Designing a minibinder against a phospholipase D family protein

The target was a phospholipase D family protein from the Citrobacter freundii complex.

Target sequence: MAASPEIRMAAYSFTSPVIAKALINAHRRGVDVRIVVDKGQNNNRYAVSTMNTVVNAGIPLRTNDQFLLHHDKYLCVDRISVETGSYNYSSSAFNKNSENSLVLYNAPDVTALYLAHWESRWTGGVDYIPNY

Starting binder sequence: QYEPVSAKEIRELGVDPEKPYLIFTGGRALRLRLREAFRNDRGKTVLRFQRTDSDYGTRIDLVLADNRLVLQAVQ

Backbone model:
């Protein structure tokens, strides 16, 4: 079987209704969506609302607390494409700049490295149960 | 469809289409050359690079929120 449509998302903070809606739409189209987020940064009401919304739509989500500082944001699509933040594009050190992004198309070798990182976070994560 | 970005604006961003660039992402260094620059449908400047160090034909879009970026050219 050739690769099935999938999205693997890692986030530090997950509070965007726009991103959540896009992931839910993909899920409803049959895309295999899975999300892992930092546990400590997602205790606020905006993050809880966002996580509840995607999990109630049927998207598996886990929280991970194995590391204190995980600032990376990235999406891996269909095991061949990655969208990530721009920290590594500059010789100047910027702390996470969510306004710039890098999108790699047709990069299965790089995407595999991101997916290995994603899998380590997922494996060490805990299934999120919606909080009412 | 997308509006091209002028050569003057590309130079003001500090990018030279004739130079190779190196980025680090996902634990891997990638060599790039600029192929295109344009405004997308959300008004963001996009720098479209072609990867030059693999057979995959990787296309790399760098989407800028505020038109400020520092890239380091490689020899």

All structures and binding outcomes here were predicted by computation, and none was measured in an experiment.

Trial 1 made the swaps L62I/L64F in the starting binder, and computed binding went down. L62, on the binder's fourth strand, had only grazed target S101 and L102, while L64, in the following loop, had brushed target E99 and N100. The variant could not be placed reliably on the target, so its contacts offered no explanation.

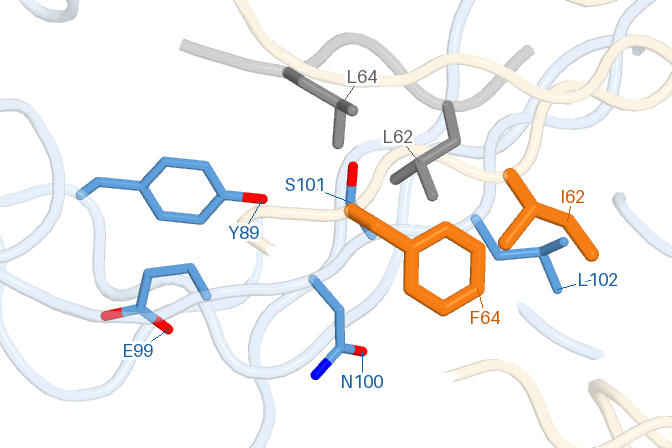
L62I/L64F near target E99, N100, S101 and L102, with old side chains in gray, new ones in orange and target residues in blue. The close-ups each come from a single predicted structure, whose polar contacts are dashed; the text follows the consensus of the predictions, so the two can differ.

Trial 2, R59A, was predicted to impair binding severely. Binder R59, also on the fourth strand, had exchanged backbone hydrogen bonding with target Y105 and packed against it. No dependable arrangement emerged for the variant. Alanine retains the backbone groups, so the loss of a long side chain able to cover the tyrosine ring was a plausible cause.

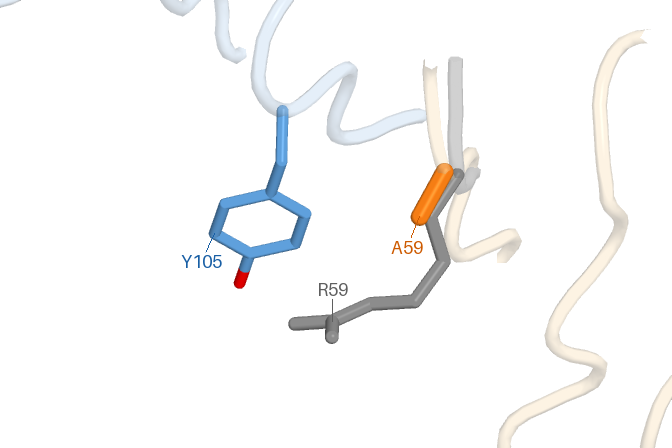
R59A beside target Y105.

In trial 3, T58I reduced predicted binding. From its loop, binder T58 had hydrogen-bonded to the backbone of target N106 and rested against N106 and A107. Isoleucine is branched like threonine but lacks the hydroxyl needed for that bond. This may have been the cost, although the variant's placement was uncertain.

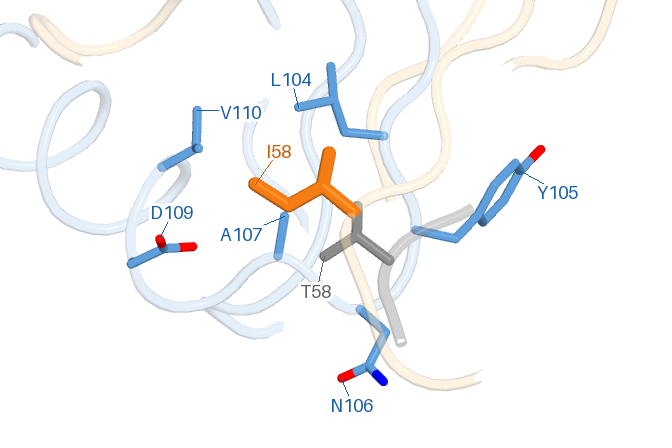
T58I, overlaid on the earlier design's pose, near target N106 and A107.

Trial 4 tested R59Y/L71Y, which was predicted to destabilize the complex. Binder L71 had made no consistent target contact, whereas R59 had lain against target Y105. Two tyrosines can stack in principle, but there was no trustworthy model to show whether these did, and the effects of the two swaps could not be separated.

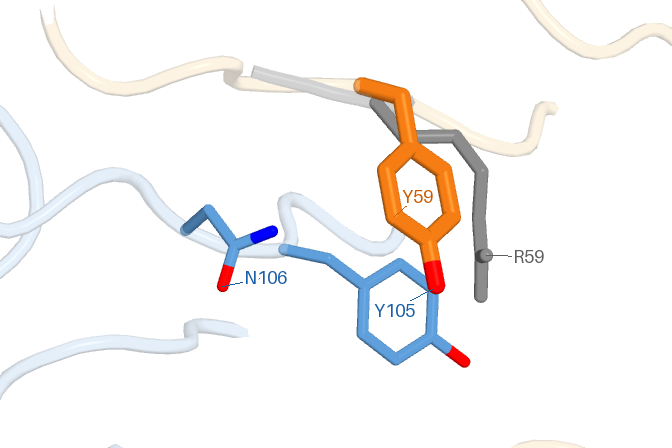
R59Y beside target Y105 and N106.

With R59Q/D61N in trial 5, computed binding fell sharply. Both original binder residues had packed against target Y105, and D61 had also paired its backbone with target V103. Neutral amides changed the charge around that tyrosine and shortened the reach of position 59, but the bound arrangement was too uncertain to show what mattered.

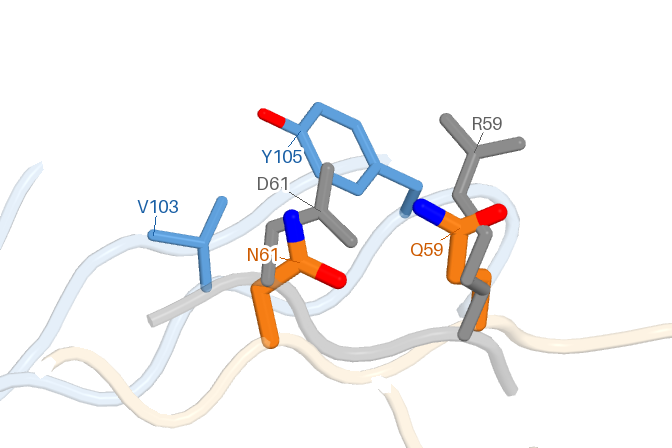
R59Q/D61N near target V103 and Y105.

Trial 6 introduced G26A/V70P, and predicted binding improved. Binder G26 had made a backbone hydrogen bond to target Y114, while alanine at this loop position packed against target L113 and Y114 instead. In another binder loop, P70 lightly touched target N95, where valine had had no steady partner. Either the added methyl or the stiffer proline backbone might have helped. Both swaps were carried forward.

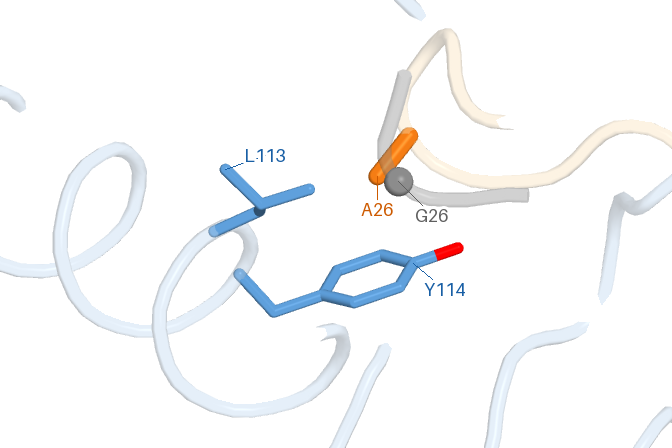
G26A beside target L113 and Y114.

In trial 7, A65V was predicted to destabilize the complex greatly relative to the best design so far. Binder A65, in the loop after the fourth strand, had packed against target E99 and hydrogen-bonded through its backbone to target N100. Valine still touched E99 but bonded to that residue's backbone instead, and the binder shifted on the target. This suggested too little room for a branched side chain.

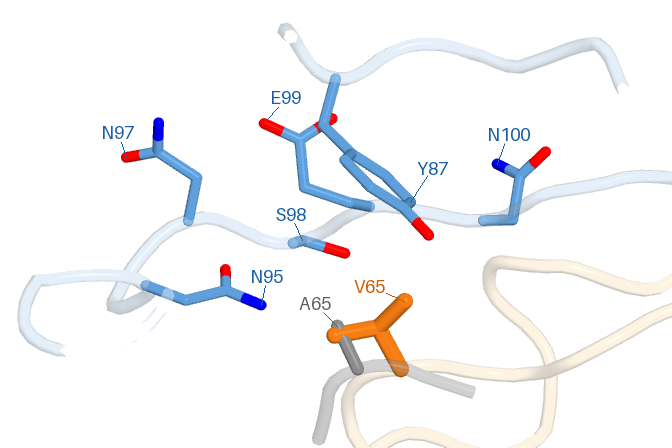
A65V near target S98, E99 and N100.

Computed binding went down in trial 8 with L62W/V63L. Binder L62 had been resting on target Y87, whereas tryptophan met target L102. Position 63 kept its backbone pairing with target S101, and binder A65 traded its hydrogen bond to target N100 for one to E99. The reshaped strand may have disturbed the adjoining loop, though neither swap was tested alone.

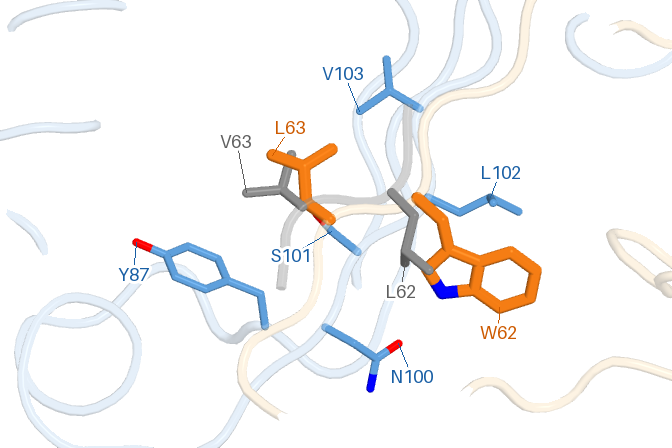
L62W/V63L near target Y87, S101 and L102.

Trial 9, F24P/L32I, was predicted to improve binding. On the binder's first strand, F24 had skimmed target Y87 and N88, and proline only skimmed target L102. Position 32, on the second strand, had no steady contact before or after. Elsewhere, binder L62 gained packing against target L102, and the backbones of binder A26 and D66 bonded to target Y114 and N100, respectively. Binder T25 lost its hydrogen bond to Y114, and A26 its packing against target L113. The benefit therefore seemed indirect, perhaps a change in how the binder sat. Both swaps were kept.

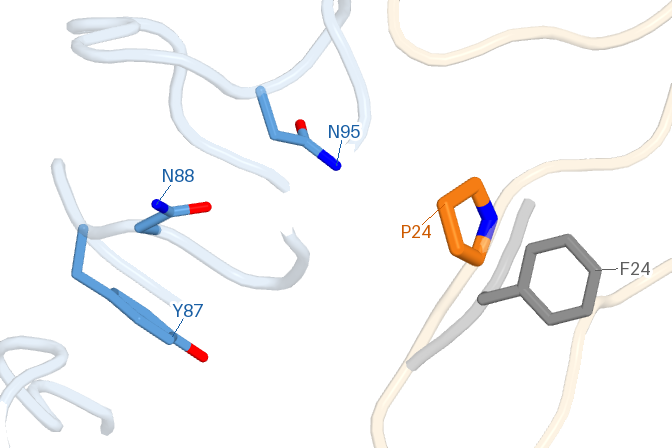
F24P near target Y87, N88 and N95.

In trial 10, V63I raised computed binding and joined the best design so far. Both valine and isoleucine paired with the backbone of target S101, so the contacts did not explain the gain. Isoleucine keeps the branching near the backbone that suits a strand and adds a little nonpolar surface, which may have given a closer fit.

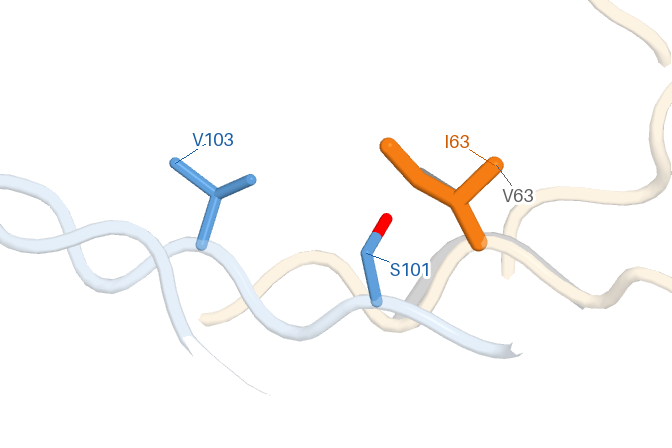
V63I beside target S101 and V103.

Trial 11 combined E18D/A65S, and predicted binding was reduced. Binder loop position 18 had no lasting target contact in either form. Serine at 65 kept alanine's contacts with target E99 and N100, gave up packing against target S98, and added hydrogen bonds to S98, N100 and the backbone of E99. A hydroxyl must shed water to enter an interface, and the new bonds may not have repaid that cost.

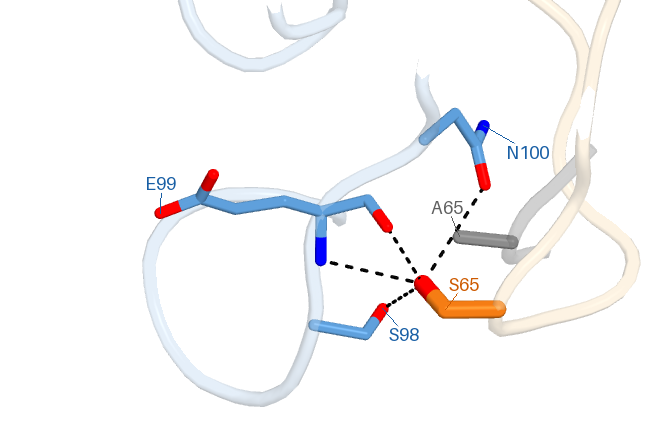
A65S beside target S98, E99 and N100.

L62E, in trial 12, was predicted to impair binding heavily. Glutamate still lay against target L102, as leucine had. Binder L69 gained contact with target S98, while binder R68 lost a backbone hydrogen bond to target N100. The likely problem was a charged group pressed against a nonpolar side chain, since a contact can persist even when its chemistry no longer fits.

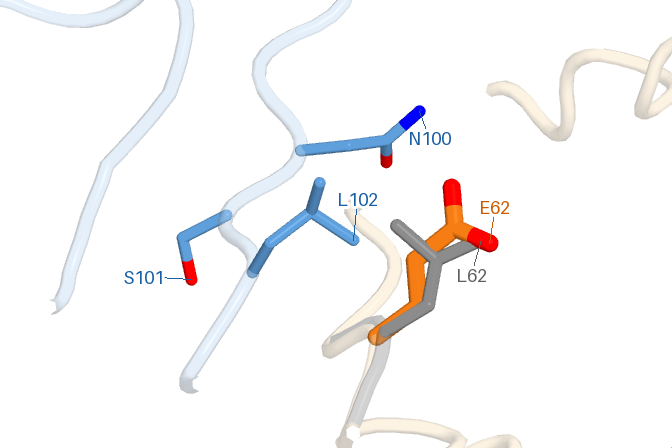
L62E near target N100, S101 and L102.

Trial 13 made the swap R59H, and computed binding dropped. Histidine preserved both the backbone pairing and the packing with target Y105, although binder R68 again lost its bond to target N100. The penalty was smaller than for alanine in trial 2, consistent with a ring replacing only part of what arginine's long, charged side chain supplied.

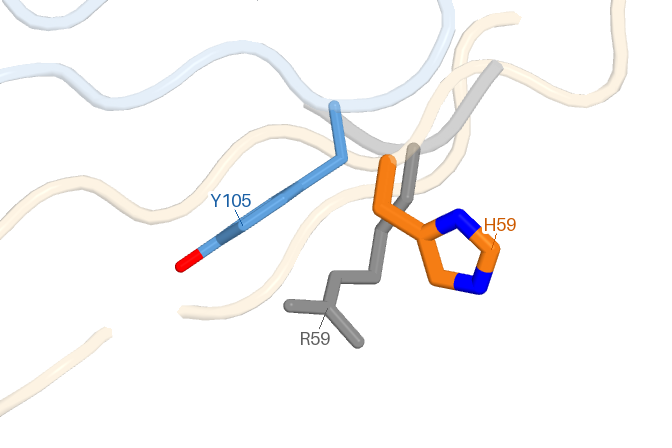
R59H beside target Y105.

In trial 14, R28L/A73P was predicted to stabilize the complex. R28, on the binder's second strand, had formed a salt bridge with target D109 and packed against target V110 and L113. Leucine kept only the L113 contact, but binder T25 regained its hydrogen bond to target Y114, and binder A26 and I60 gained packing against target L113 and L104, respectively. A compact nonpolar residue may have let the binder settle against the target helix. Binder loop position 73 made no steady contact, though its proline could have contributed indirectly. Both swaps went forward.

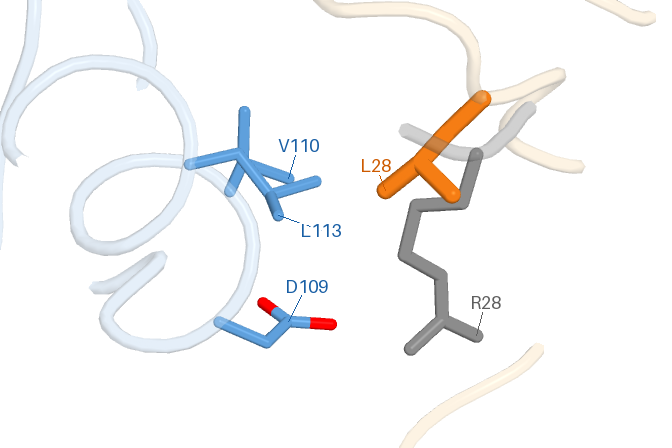
R28L near target D109, V110 and L113.

Predicted binding was greatly reduced in trial 15 by A26N/Y56W. Asparagine lost alanine's contact with target L113, though it stayed against target Y114 and bonded to it through the backbone. Tryptophan at binder loop position 56 kept tyrosine's contacts with target N106 and P108 but not D109. Binder T25 exchanged its bond to Y114 for packing against target V110, and binder D66 stopped bonding to target N100. Either larger residue might have unseated the binder.

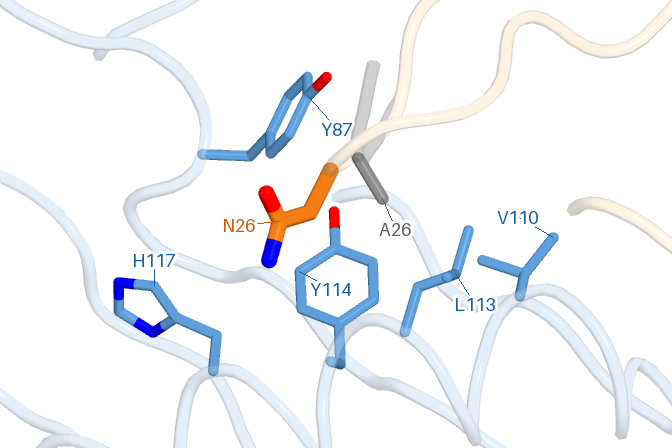
A26N near target L113, Y114 and H117.

Trial 16 tested L62Y/R68W, and computed binding went down steeply. Tyrosine reached target N100 in addition to leucine's partner, L102. Tryptophan at binder loop position 68 merely brushed N100, where arginine's backbone had made a hydrogen bond, and binder D66 lost its bonds there too. Crowding around N100 by one or both rings was a reasonable inference.

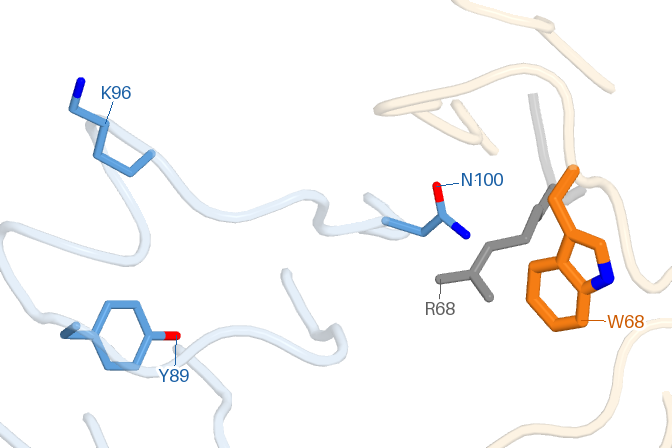
R68W near target Y89, K96 and N100.

Trial 17, L62V/D66N, was predicted to impair binding. The shorter valine scarcely reached target L102, against which leucine had packed. Binder D66 had bonded to target N100 through both backbone and side chain, whereas asparagine made only glancing contact. Either loss could have accounted for the result.

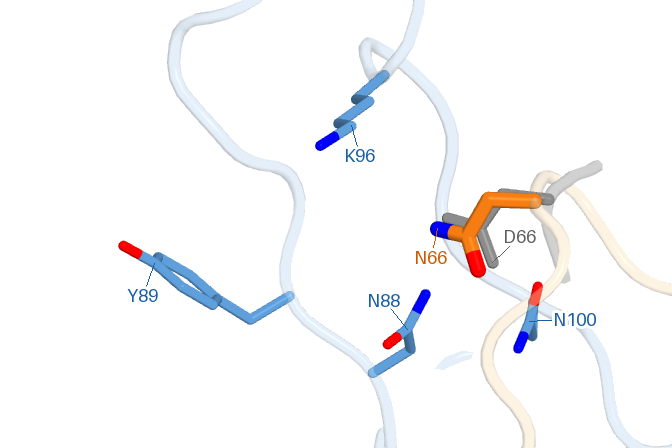
D66N near target N88, Y89, K96 and N100.

With T25V/D61E in trial 18, predicted binding was reduced. Valine on the binder's first strand packed against target L102, L104 and Y114, but lacked the hydroxyl with which threonine had bonded to Y114. Glutamate kept aspartate's contacts with target V103 and Y105, while binder D66 lost its side-chain bond to target N100. The added packing apparently did not offset the lost hydrogen bonds or any cost of the longer acid.

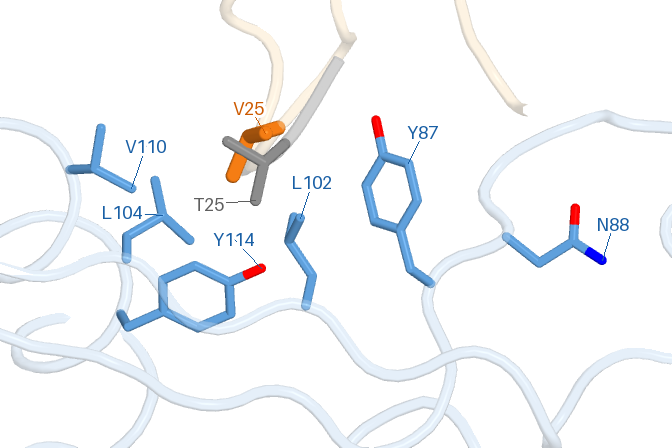
T25V near target L102, L104 and Y114.

Trial 19 made the swaps A26G/P70V, and predicted binding was essentially unchanged. Glycine replaced alanine's packing against target L113 and Y114 with a backbone bond to Y114, and valine lost proline's faint touch on target S86. Binder L28 gained contact with target V110, while binder D66 lost its bonds to target N100. These swaps undid trial 6, suggesting that its benefit depended on the surrounding sequence. The best design so far retained A26 and P70.

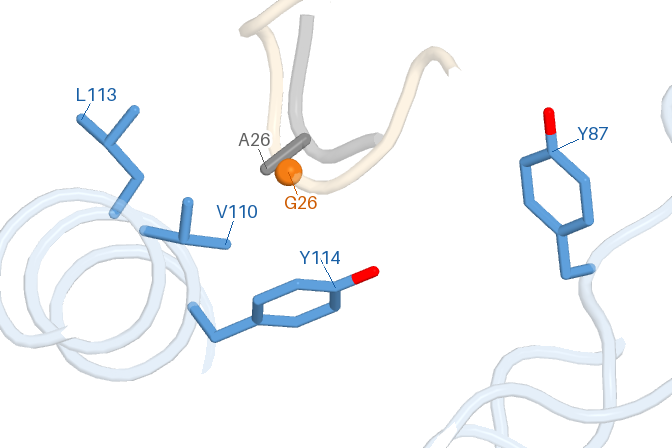
A26G near target V110, L113 and Y114.

The best design overall came from trial 14 and carried F24P/G26A/R28L/L32I/V63I/V70P/A73P. Its predicted binding was far better than that of the starting design, and its interface was modelled with confidence.

Final binder sequence: QYEPVSAKEIRELGVDPEKPYLIPTAGLALRIRLREAFRNDRGKTVLRFQRTDSDYGTRIDLILADNRLPLQPVQ

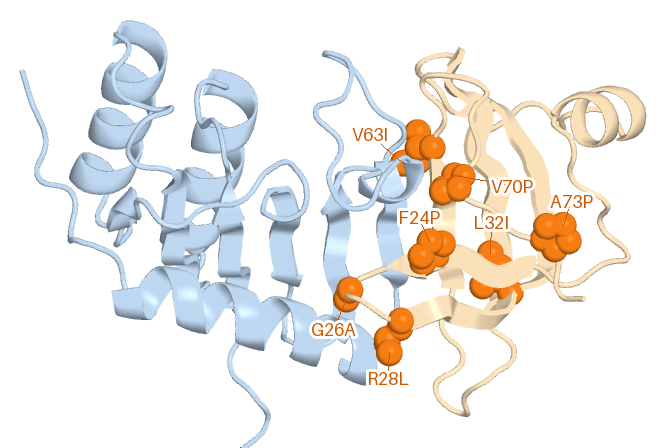
The whole final complex, with the target in pale blue, the binder in pale orange and side chains that differ from the start as orange spheres.

The predictions favored a binder that laid a strand alongside the target's, with the backbones of binder R59, D61 and I63 pairing with target Y105, V103 and S101. Along this strand they preferred arginine at 59 over the ring of target Y105, isoleucine at 63, and leucine at 62, which joined binder I23 and I60 around target L102. At one end, binder T58 offered a hydroxyl to the backbone of target N106. At the other, a small alanine at 65, together with binder D66 and R68, held target N100 through hydrogen bonds.

Against the target helix, the favored design placed nonpolar A26, L28 and L30 on target V110, L113 and Y114, with the hydroxyl of binder T25 bonding to Y114. Binder Y56 covered target P108 and D109, and binder R51 supplied a salt bridge to D109, while the one from position 28 appeared dispensable. Glycine also served at 26 when tested with valine at 70.

The predictions argued most directly against replacing binder R59 with alanine or histidine, exchanging T58 for isoleucine, putting an acid at 62 or adding a branched side chain at 65. Paired swaps also cautioned, less conclusively, against bulky rings at 62 and 68, larger residues at 26 and 56, and giving up the hydroxyl at 25 or the aspartate at 66.